Sequence edits in an antibody Fv designed against CyaY

The starting design is an antibody Fv that sits mainly on the strands of its target, the iron-sulfur cluster assembly protein CyaY from Azotobacter vinelandii. All structures and binding outcomes here are computed predictions, not assay measurements.

Target sequence: MSLTEARFHELIDDLQQNVEDVFEDSDLDVDLENSAGVLSVRFENGSQLILSRQEPLRQLWLAARSGGFHFDYDEAGGRWICDASGDSLGELLARVTLEQIGEELEFPEL

Starting design: VH: QVTLVESGGGVVQPGRSLRLSCAFSGFSLSTEGVGVGWIRQAPGKGLEWVAHIYWEDDKYYNPALKSRFTISRDNSKNTLYLQMNSLRAEDTAVYFCARIYWGNDFLFDYWGQGTTVTVSS VL: DIQMTQSPSFLSASVGDRVSITCKASQDIKRYVAWYQQKPGKAPKLLIYYASYLQSGVPDRFSGSGSGTDFTLTISSLQPEDFATYYCQQYYSYPWTFGQGTKLEIK

A model of the two together, with the target as the first chain:
């Protein structure tokens, strides 16, 4: 069954908070901005991650140096799954962070 | 208010080189989630992706053209370039410059009017 | 490379008609298709991205649908300014490729 609008936004709010917490708990000097439901993570080297919500399809979108990634929420697994690759959001965030700034971070089940 | 204006097209002989320019305004390549690229259209034909460059200088090329074409930029002049070497008759086309934006899934949302390249002897 | 095949290549219709243009990918591209409109002597204009998202400023008589390999652009009530050539584009994998185009003409 598809997510309700309220459930979708609750899930996105939770994942954005988890992502903010990972970066805030790290030793990294990052600029975090959450505005109008869009989370921006700006790294010291000038590169960026953008996490936005796409309500009509109930998706999370990640814009990274390597491109755009689209995630559906898997209710059974409790995490966001990339429609193209099958990677979880946590796996993809770890990968793109390593690619962009050379740092290995762990993300919770996202 | 986003605009892109191509220049540098013309008639050239096969084997010669040509550099196209695209001057743009209403955005900057220093803005996150933005890119610019080149698309071409041969006379009476469809569209062909040539290359694009993202904000962080990441470059992607059509493999058929990568050996001869180089995309570059000058952020201080808000200008995108396409260096075309060893030109062939099949490179004859209108070359469009277009903006890429994260908000519409990194697709070409604003286009210039194009500059015409004709390669003939 | 992923080949995009549009159908029909040519379509004649009257103002007020509902028209549909299809695009078939040579492999599963999920929802990674965009639609562009191009009028003679002009640059293309983005209409639809990610199969069904309407680009800002595009009239809501345009819609997109499909997933996997089969995609459709629909114009619900054709207007005089809609006579143009329409292109689909896949962006699932590099190189990005376009369909050959569908020319929509006034009947």
């Amino acid at each position: 069954m598809s997510l309700t609008e309220a459930r979708f936004h609750e899930l996105i709010d939770d994942l954005q908070q988890n992502v903010e917490d990972v970066f805030e708990d790290s030793d990294l000097d990052v600029d975090l901005e959450n505005s109008a439901g869009v989370l921006s993570v700006r790294f010291e080297n000038g590169s960026q991650l953008i996490l936005s919500r796409q309500e009509p399809l109930r998706q999370l979108w990640l814009a990274a140096r390597s491109g755009g990634f689209h995630f559906d929420y898997d209710e059974a697994g409790g995490r966001w799954i990339c429609d193209a690759s099958g990677d979880s959001l946590g796996e993809l965030l770890a990968r793109v962070t390593l690619e962009q700034i050379g740092e290995e971070l762990e993300f919770p089940e996202l | 208010q986003v605009t892109l204006v191509e220049s540098g097209g013309g008639v050239v002989q096969p084997g010669r080189s040509l550099r196209l320019s695209c001057a743009f305004s209403g955005f900057s390549l220093s803005t996150e989630g933005v890119g610019v690229g080149w698309i071409r259209q041969a006379p009476g034909k469809g569209l062909e992706w040539v290359a694009h460059i993202y904000w962080e200088d990441d470059k992607y090329y059509n493999p058929a053209l990568k050996s001869r074409f180089t995309i570059s930029r000058d952020n201080s002049k808000n200008t995108l370039y396409l260096q075309m070497n060893s030109l062939r008759a099949e490179d004859t086309a209108v070359y469009f410059c277009a903006r890429i934006y994260w908000g519409n899934d990194f697709l070409f949302d604003y286009w210039g009017q194009g500059t015409t390249v004709t390669v003939s002897s | 490379d992923i080949q995009m095949t549009q159908s029909p290549s040519f379509l004649s219709a009257s103002v007020g008609d509902r028209v549909s243009i299809t695009c078939k990918a040579s492999q599963d591209i999920k929802r990674y298709v965009a639609w562009y409109q191009q009028k003679p002597g002009k640059a293309p204009k983005l209409l639809i991205y990610y199969a069904s998202y309407l680009q800002s400023g595009v009239p809501d008589r345009f819609s997109g649908s499909g997933s996997g390999t089969d995609f459709t652009l629909t114009i619900s009530s054709l207007q005089p300014e809609d006579f143009a050539t329409y292109y689909c584009q896949q962006y699932y994998s590099y190189p990005w490729t376009f369909g050959q185009g569908t020319k929509l003409e006034i009947k």

Numbering is sequential along each chain. Binder residues are marked heavy or light, and the rest are the target's. Heavy W102 and heavy F106 cover a patch around A63, while heavy D105 and several light-chain tyrosines surround W61 and H70. Heavy E32 and heavy E56 form salt bridges with R42 and R65, respectively. Each variant is compared with the template, the best design so far.

Variant 1. Heavy Y54->D with light Y92->K is expected to reduce affinity greatly. In the template, heavy Y54 grazes R65 and light Y92 rests against A84. The variant cannot be placed reliably, so its contacts are unknown. Exchanging rings for charges may cost packing, but neither edit can be blamed alone.

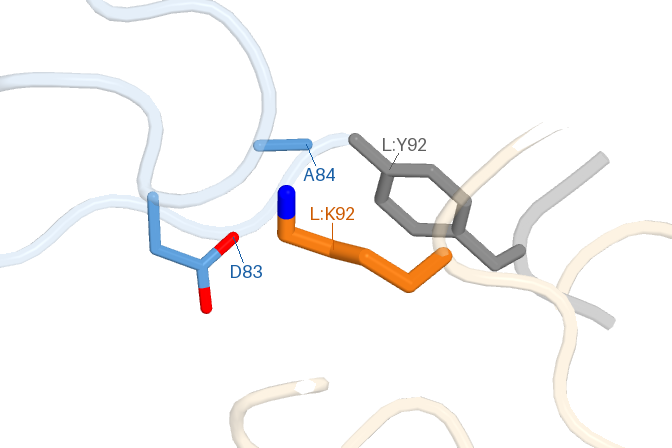
Light Y92->K near D83 and A84, with the old side chain gray, the new one orange and target residues blue. Here and below, any dashes link polar atoms that lie close in one sampled model; the text counts only contacts that most of the models share.

Variant 2. Heavy E32->S, heavy V34->M and heavy G103->S are together predicted to be neutral, and the template stays. In CDR-H1, heavy S32 gives up the R42 salt bridge for a hydrogen bond to Q48; the other two positions have no stable target contact. Small gains elsewhere may be offset by light Y32 losing its packing against D83 and A84.

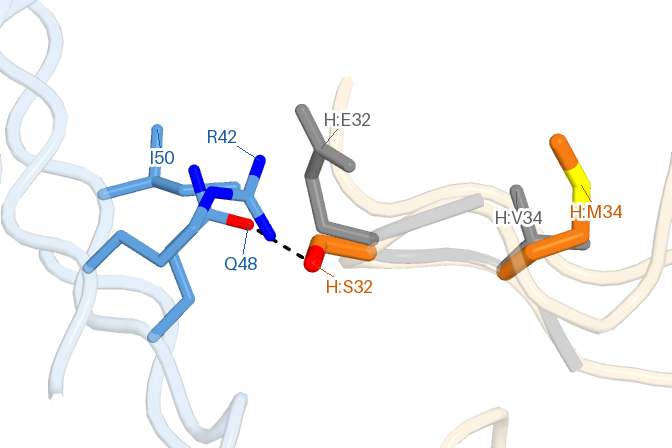
Heavy E32->S and heavy V34->M, with target R42, Q48 and I50.

Variant 3. Heavy E32->S with heavy V34->M comes out ahead in the prediction and becomes the template. Heavy S32 again hydrogen-bonds to Q48, heavy E56 gains a hydrogen bond to S47, and light Y32 keeps its packing. A short hydroxyl side chain may suit this polar strand better than glutamate, although an indirect effect of the methionine is possible. Comparison with variant 2 suggests that heavy S103 is unhelpful in this background.

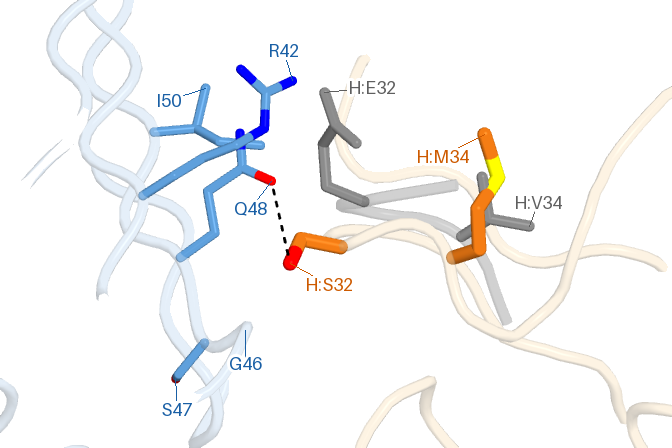
Heavy E32->S and heavy V34->M, with target R42, S47 and Q48.

Variant 4. Heavy S32->L, heavy D105->E and light Y49->I are predicted to be strongly deleterious, leaving no dependable model of the complex. Leucine cannot make serine's side-chain hydrogen bond to Q48, glutamate lengthens the acid that bonded to H70, and isoleucine removes a framework ring from beside W61. Any of these could be responsible.

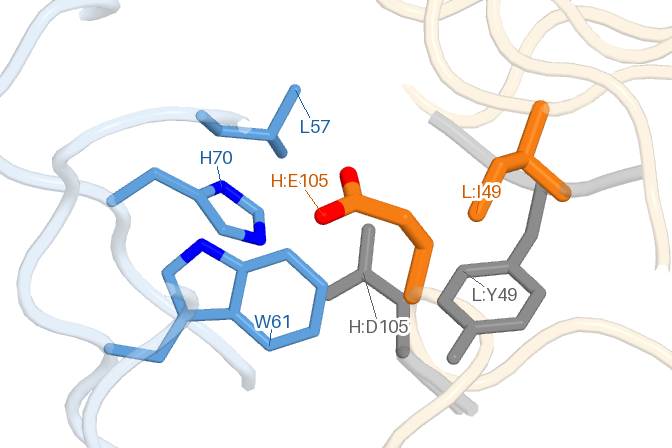
Heavy D105->E and light Y49->I, with target L57, W61 and H70.

Variant 5. Heavy G33->A with the reversion heavy M34->V comes out level in the prediction and is not kept. The added methyl group just reaches I50, while heavy position 34 still makes no lasting contact. Heavy S32 loses packing against Q48, heavy W55 leaves A64, and heavy E56 loses its S47 hydrogen bond, perhaps cancelling any gain.

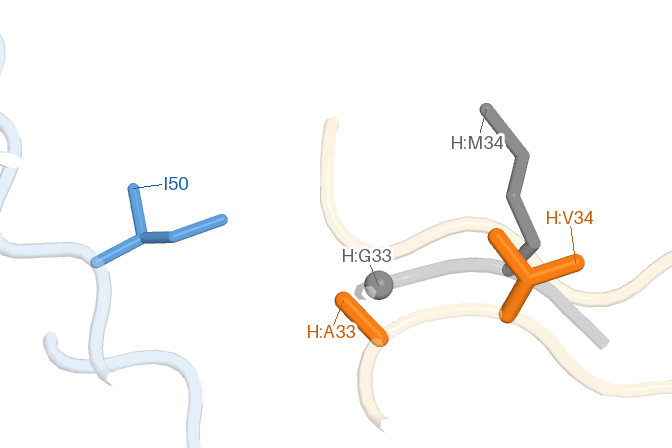
Heavy G33->A and heavy M34->V, with target I50.

Variant 6. Heavy E56->L with light Y32->S is expected to reduce affinity sharply. The glutamate paired with R65 and bonded to S47, which leucine's side chain cannot do. The tyrosine hydrogen-bonded to H70 and D83, probably beyond serine's reach. No trustworthy binding arrangement emerges, and the two losses cannot be separated.

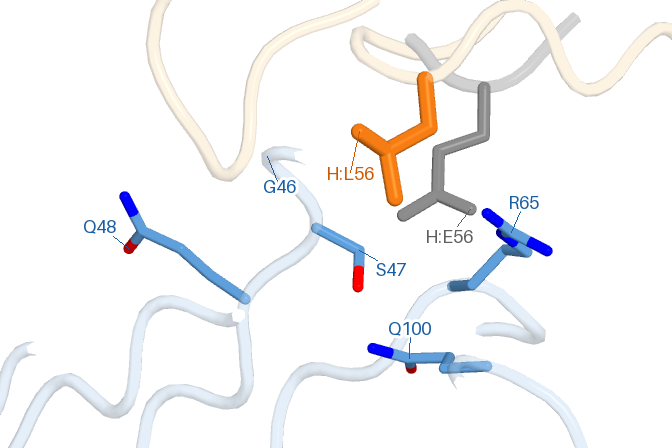
Heavy E56->L, with target residues including S47 and R65.

Variant 7. Heavy G33->A, heavy M34->V and heavy G103->S are predicted to be beneficial, and all are carried forward. Heavy A33 brushes I50 and heavy W55 gains contact with S47, while heavy S32 loses its Q48 packing and heavy E56 its hydrogen bond and salt bridge. Only heavy S103, in CDR-H3, distinguishes this from variant 5. It has no persistent target contact and may act by restricting a flexible loop, an effect that would depend on its neighbours, given variant 2.

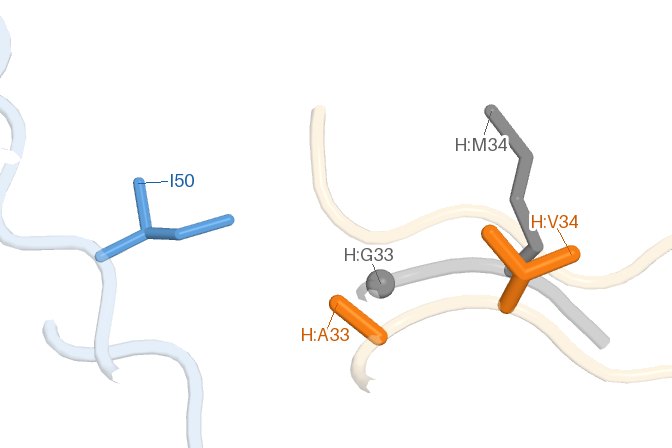
Heavy G33->A and heavy M34->V beside target I50.

Variant 8. Light Y53->W with light Y94->T falls far behind in the prediction, with no reliable placement on the target. Light Y53 fitted against Q54, P56, L57 and W61, where tryptophan may be too bulky. Light Y94 had no stable contact, but its replacement could also contribute.

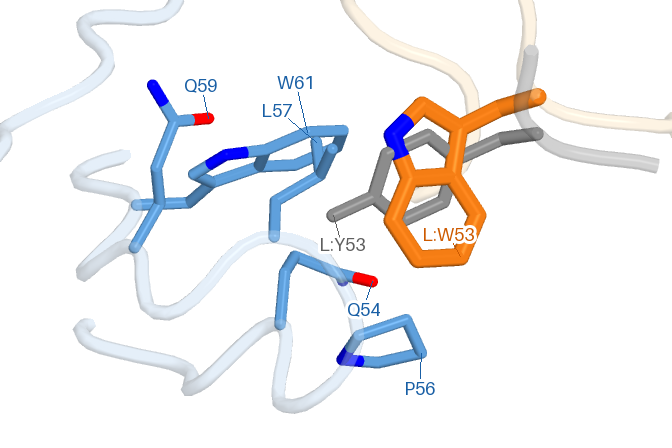
Light Y53->W, with target Q54, P56, L57, Q59 and W61.

Variant 9. Heavy A33->V, heavy Y101->T and light Y94->T are expected to reduce affinity slightly. Valine packs against the hydrophobic I50, which alanine only skimmed. Neither threonine site engages the target before or after, so any benefit at I50 may be outweighed by changes within the antibody.

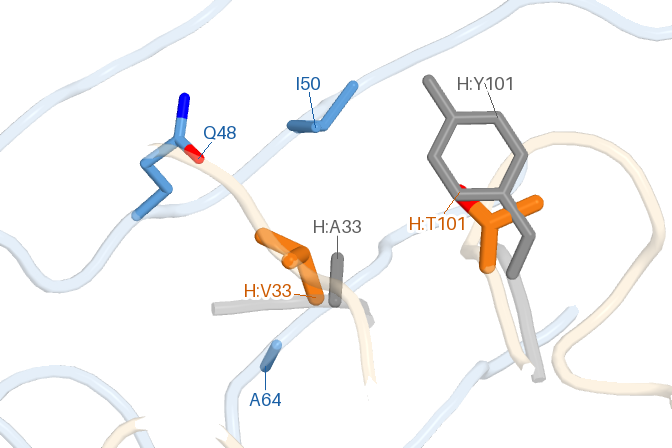
Heavy A33->V and heavy Y101->T, with target Q48, I50 and A64.

Variant 10. Light Y94->T alone is predicted to be deleterious. Neither residue at this CDR-L3 position holds a target contact, yet light Y32 loses packing against D83 and heavy W55 against S47, while heavy E56 regains its R65 salt bridge. The tyrosine may help support neighbouring loops in this template.

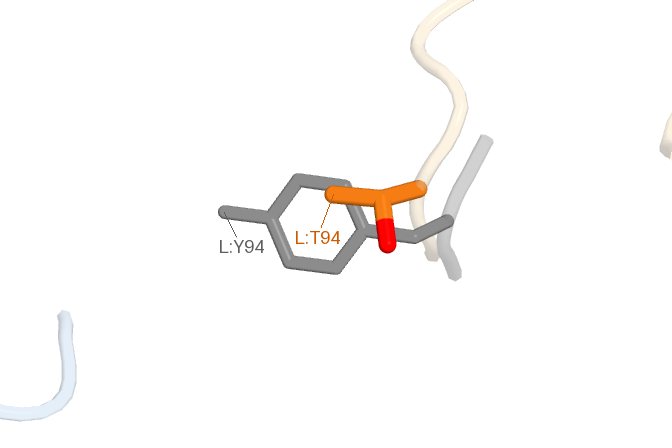
Light Y94->T, with no target residue near enough to draw.

Variant 11. Heavy Y101->T, heavy S103->M and light Y94->T come out behind in the prediction. None of these positions steadily touches the target in either design. Heavy E56 recovers its salt bridge and heavy W102 meets A63, but light Y32 again loses its D83 packing. These mixed shifts do not clearly explain the decline.

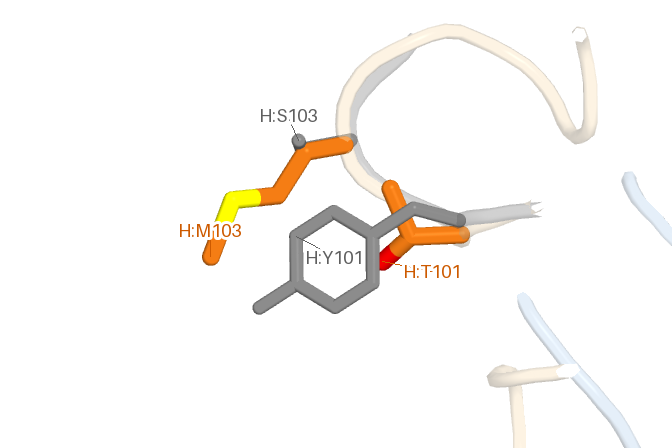
Heavy Y101->T and heavy S103->M, with no target residue in range.

Variant 12. Heavy Y101->T alone is expected to reduce affinity. The position remains without stable target contact. Heavy Y54 gains a hydrogen bond to the R65 backbone and heavy W102 reaches A63, whereas light Y53 parts from P56. The contacts offer no clear cause, and the effect is probably indirect.

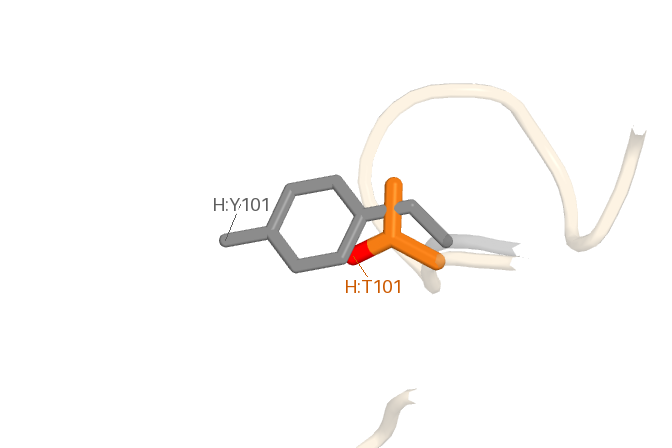
Heavy Y101->T, with no target residue close enough to show.

Variant 13. Heavy A33->G, heavy W55->F, heavy Y101->T, heavy S103->Q and light Y94->T are expected to enhance affinity slightly, giving a new template. In CDR-H2, heavy W55 lay against S47 and R65; the smaller phenylalanine lies on G46, where the absence of a side chain may let a flat ring approach the backbone. Heavy position 33 loses its marginal I50 contact, and heavy W102 gains A63. Both threonines were unfavourable alone, so the combination apparently compensates, though no single edit can be credited.

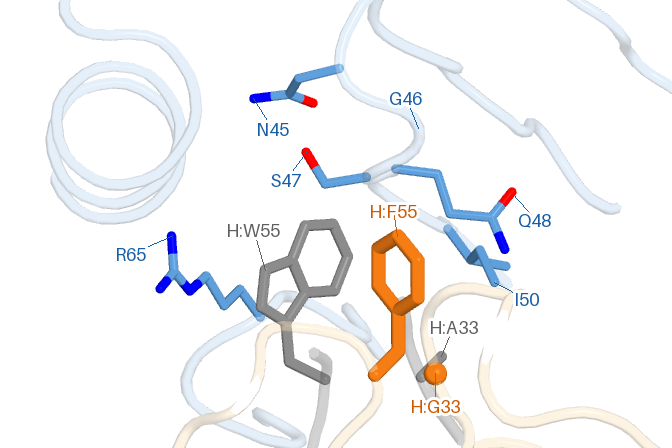
Heavy W55->F and heavy A33->G, with target G46, S47, I50 and R65.

Variant 14. Heavy F55->Q is predicted to be strongly deleterious. Glutamine still contacts G46, but heavy S32 trades its S47 packing and backbone-mediated bonds with Q48 for side-chain hydrogen bonds to R42 and Q48. Heavy Y54 also bonds to Q48. An aromatic ring at heavy position 55 may seat this region in a way that extra polar contacts cannot replace.

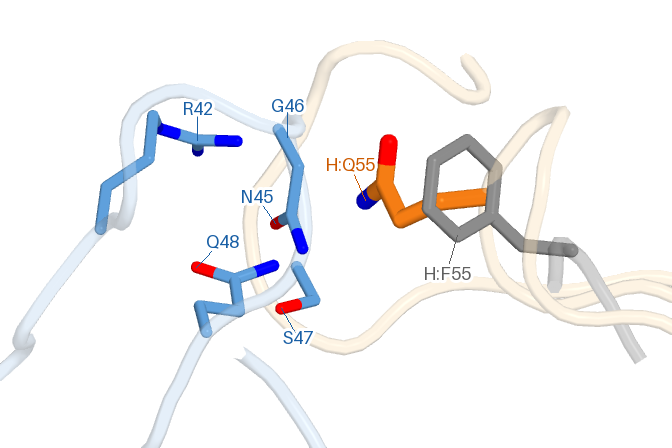
Heavy F55->Q, with target R42, G46, S47 and Q48.

The best design is variant 13, which comes out far ahead of the start in the prediction and has a confidently modelled interface. Its net edits are heavy E32->S, heavy W55->F, heavy Y101->T, heavy G103->Q and light Y94->T.

Final design: VH: QVTLVESGGGVVQPGRSLRLSCAFSGFSLSTSGVGVGWIRQAPGKGLEWVAHIYFEDDKYYNPALKSRFTISRDNSKNTLYLQMNSLRAEDTAVYFCARITWQNDFLFDYWGQGTTVTVSS VL: DIQMTQSPSFLSASVGDRVSITCKASQDIKRYVAWYQQKPGKAPKLLIYYASYLQSGVPDRFSGSGSGTDFTLTISSLQPEDFATYYCQQYYSTPWTFGQGTKLEIK

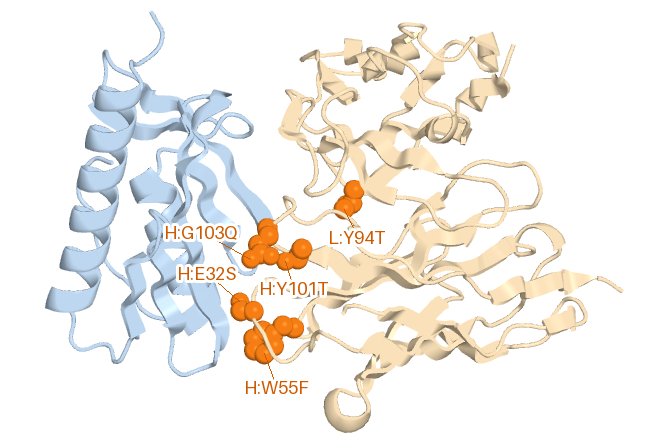
The final complex, with the target pale blue, the binder pale orange and side chains that differ from the start as orange spheres.

The predictions favor aromatic cover of the target's strands, supported by hydrogen bonds. Heavy W102 lies over I50 and A63, and heavy F106 over A63, G67 and G68, although neither was varied. Light Y32, light Y49, light Y50 and light Y53 join the short acid heavy D105 around L57, W61, H70 and D83. Along G46 to Q48, the favored arrangement is a small polar residue at heavy 32 and an aromatic ring at heavy 55, with acids at heavy 56 and heavy 58 facing R65.

The clearest single edit to avoid is glutamine at heavy 55. Combinations that replace contacting tyrosines, alone at the interface or alongside heavy E56 or heavy D105, are also strongly disfavored, though individual contributions are unresolved. Heavy 101, heavy 103 and light 94 affect predicted affinity without stable target contacts and are best judged together with the surrounding edits.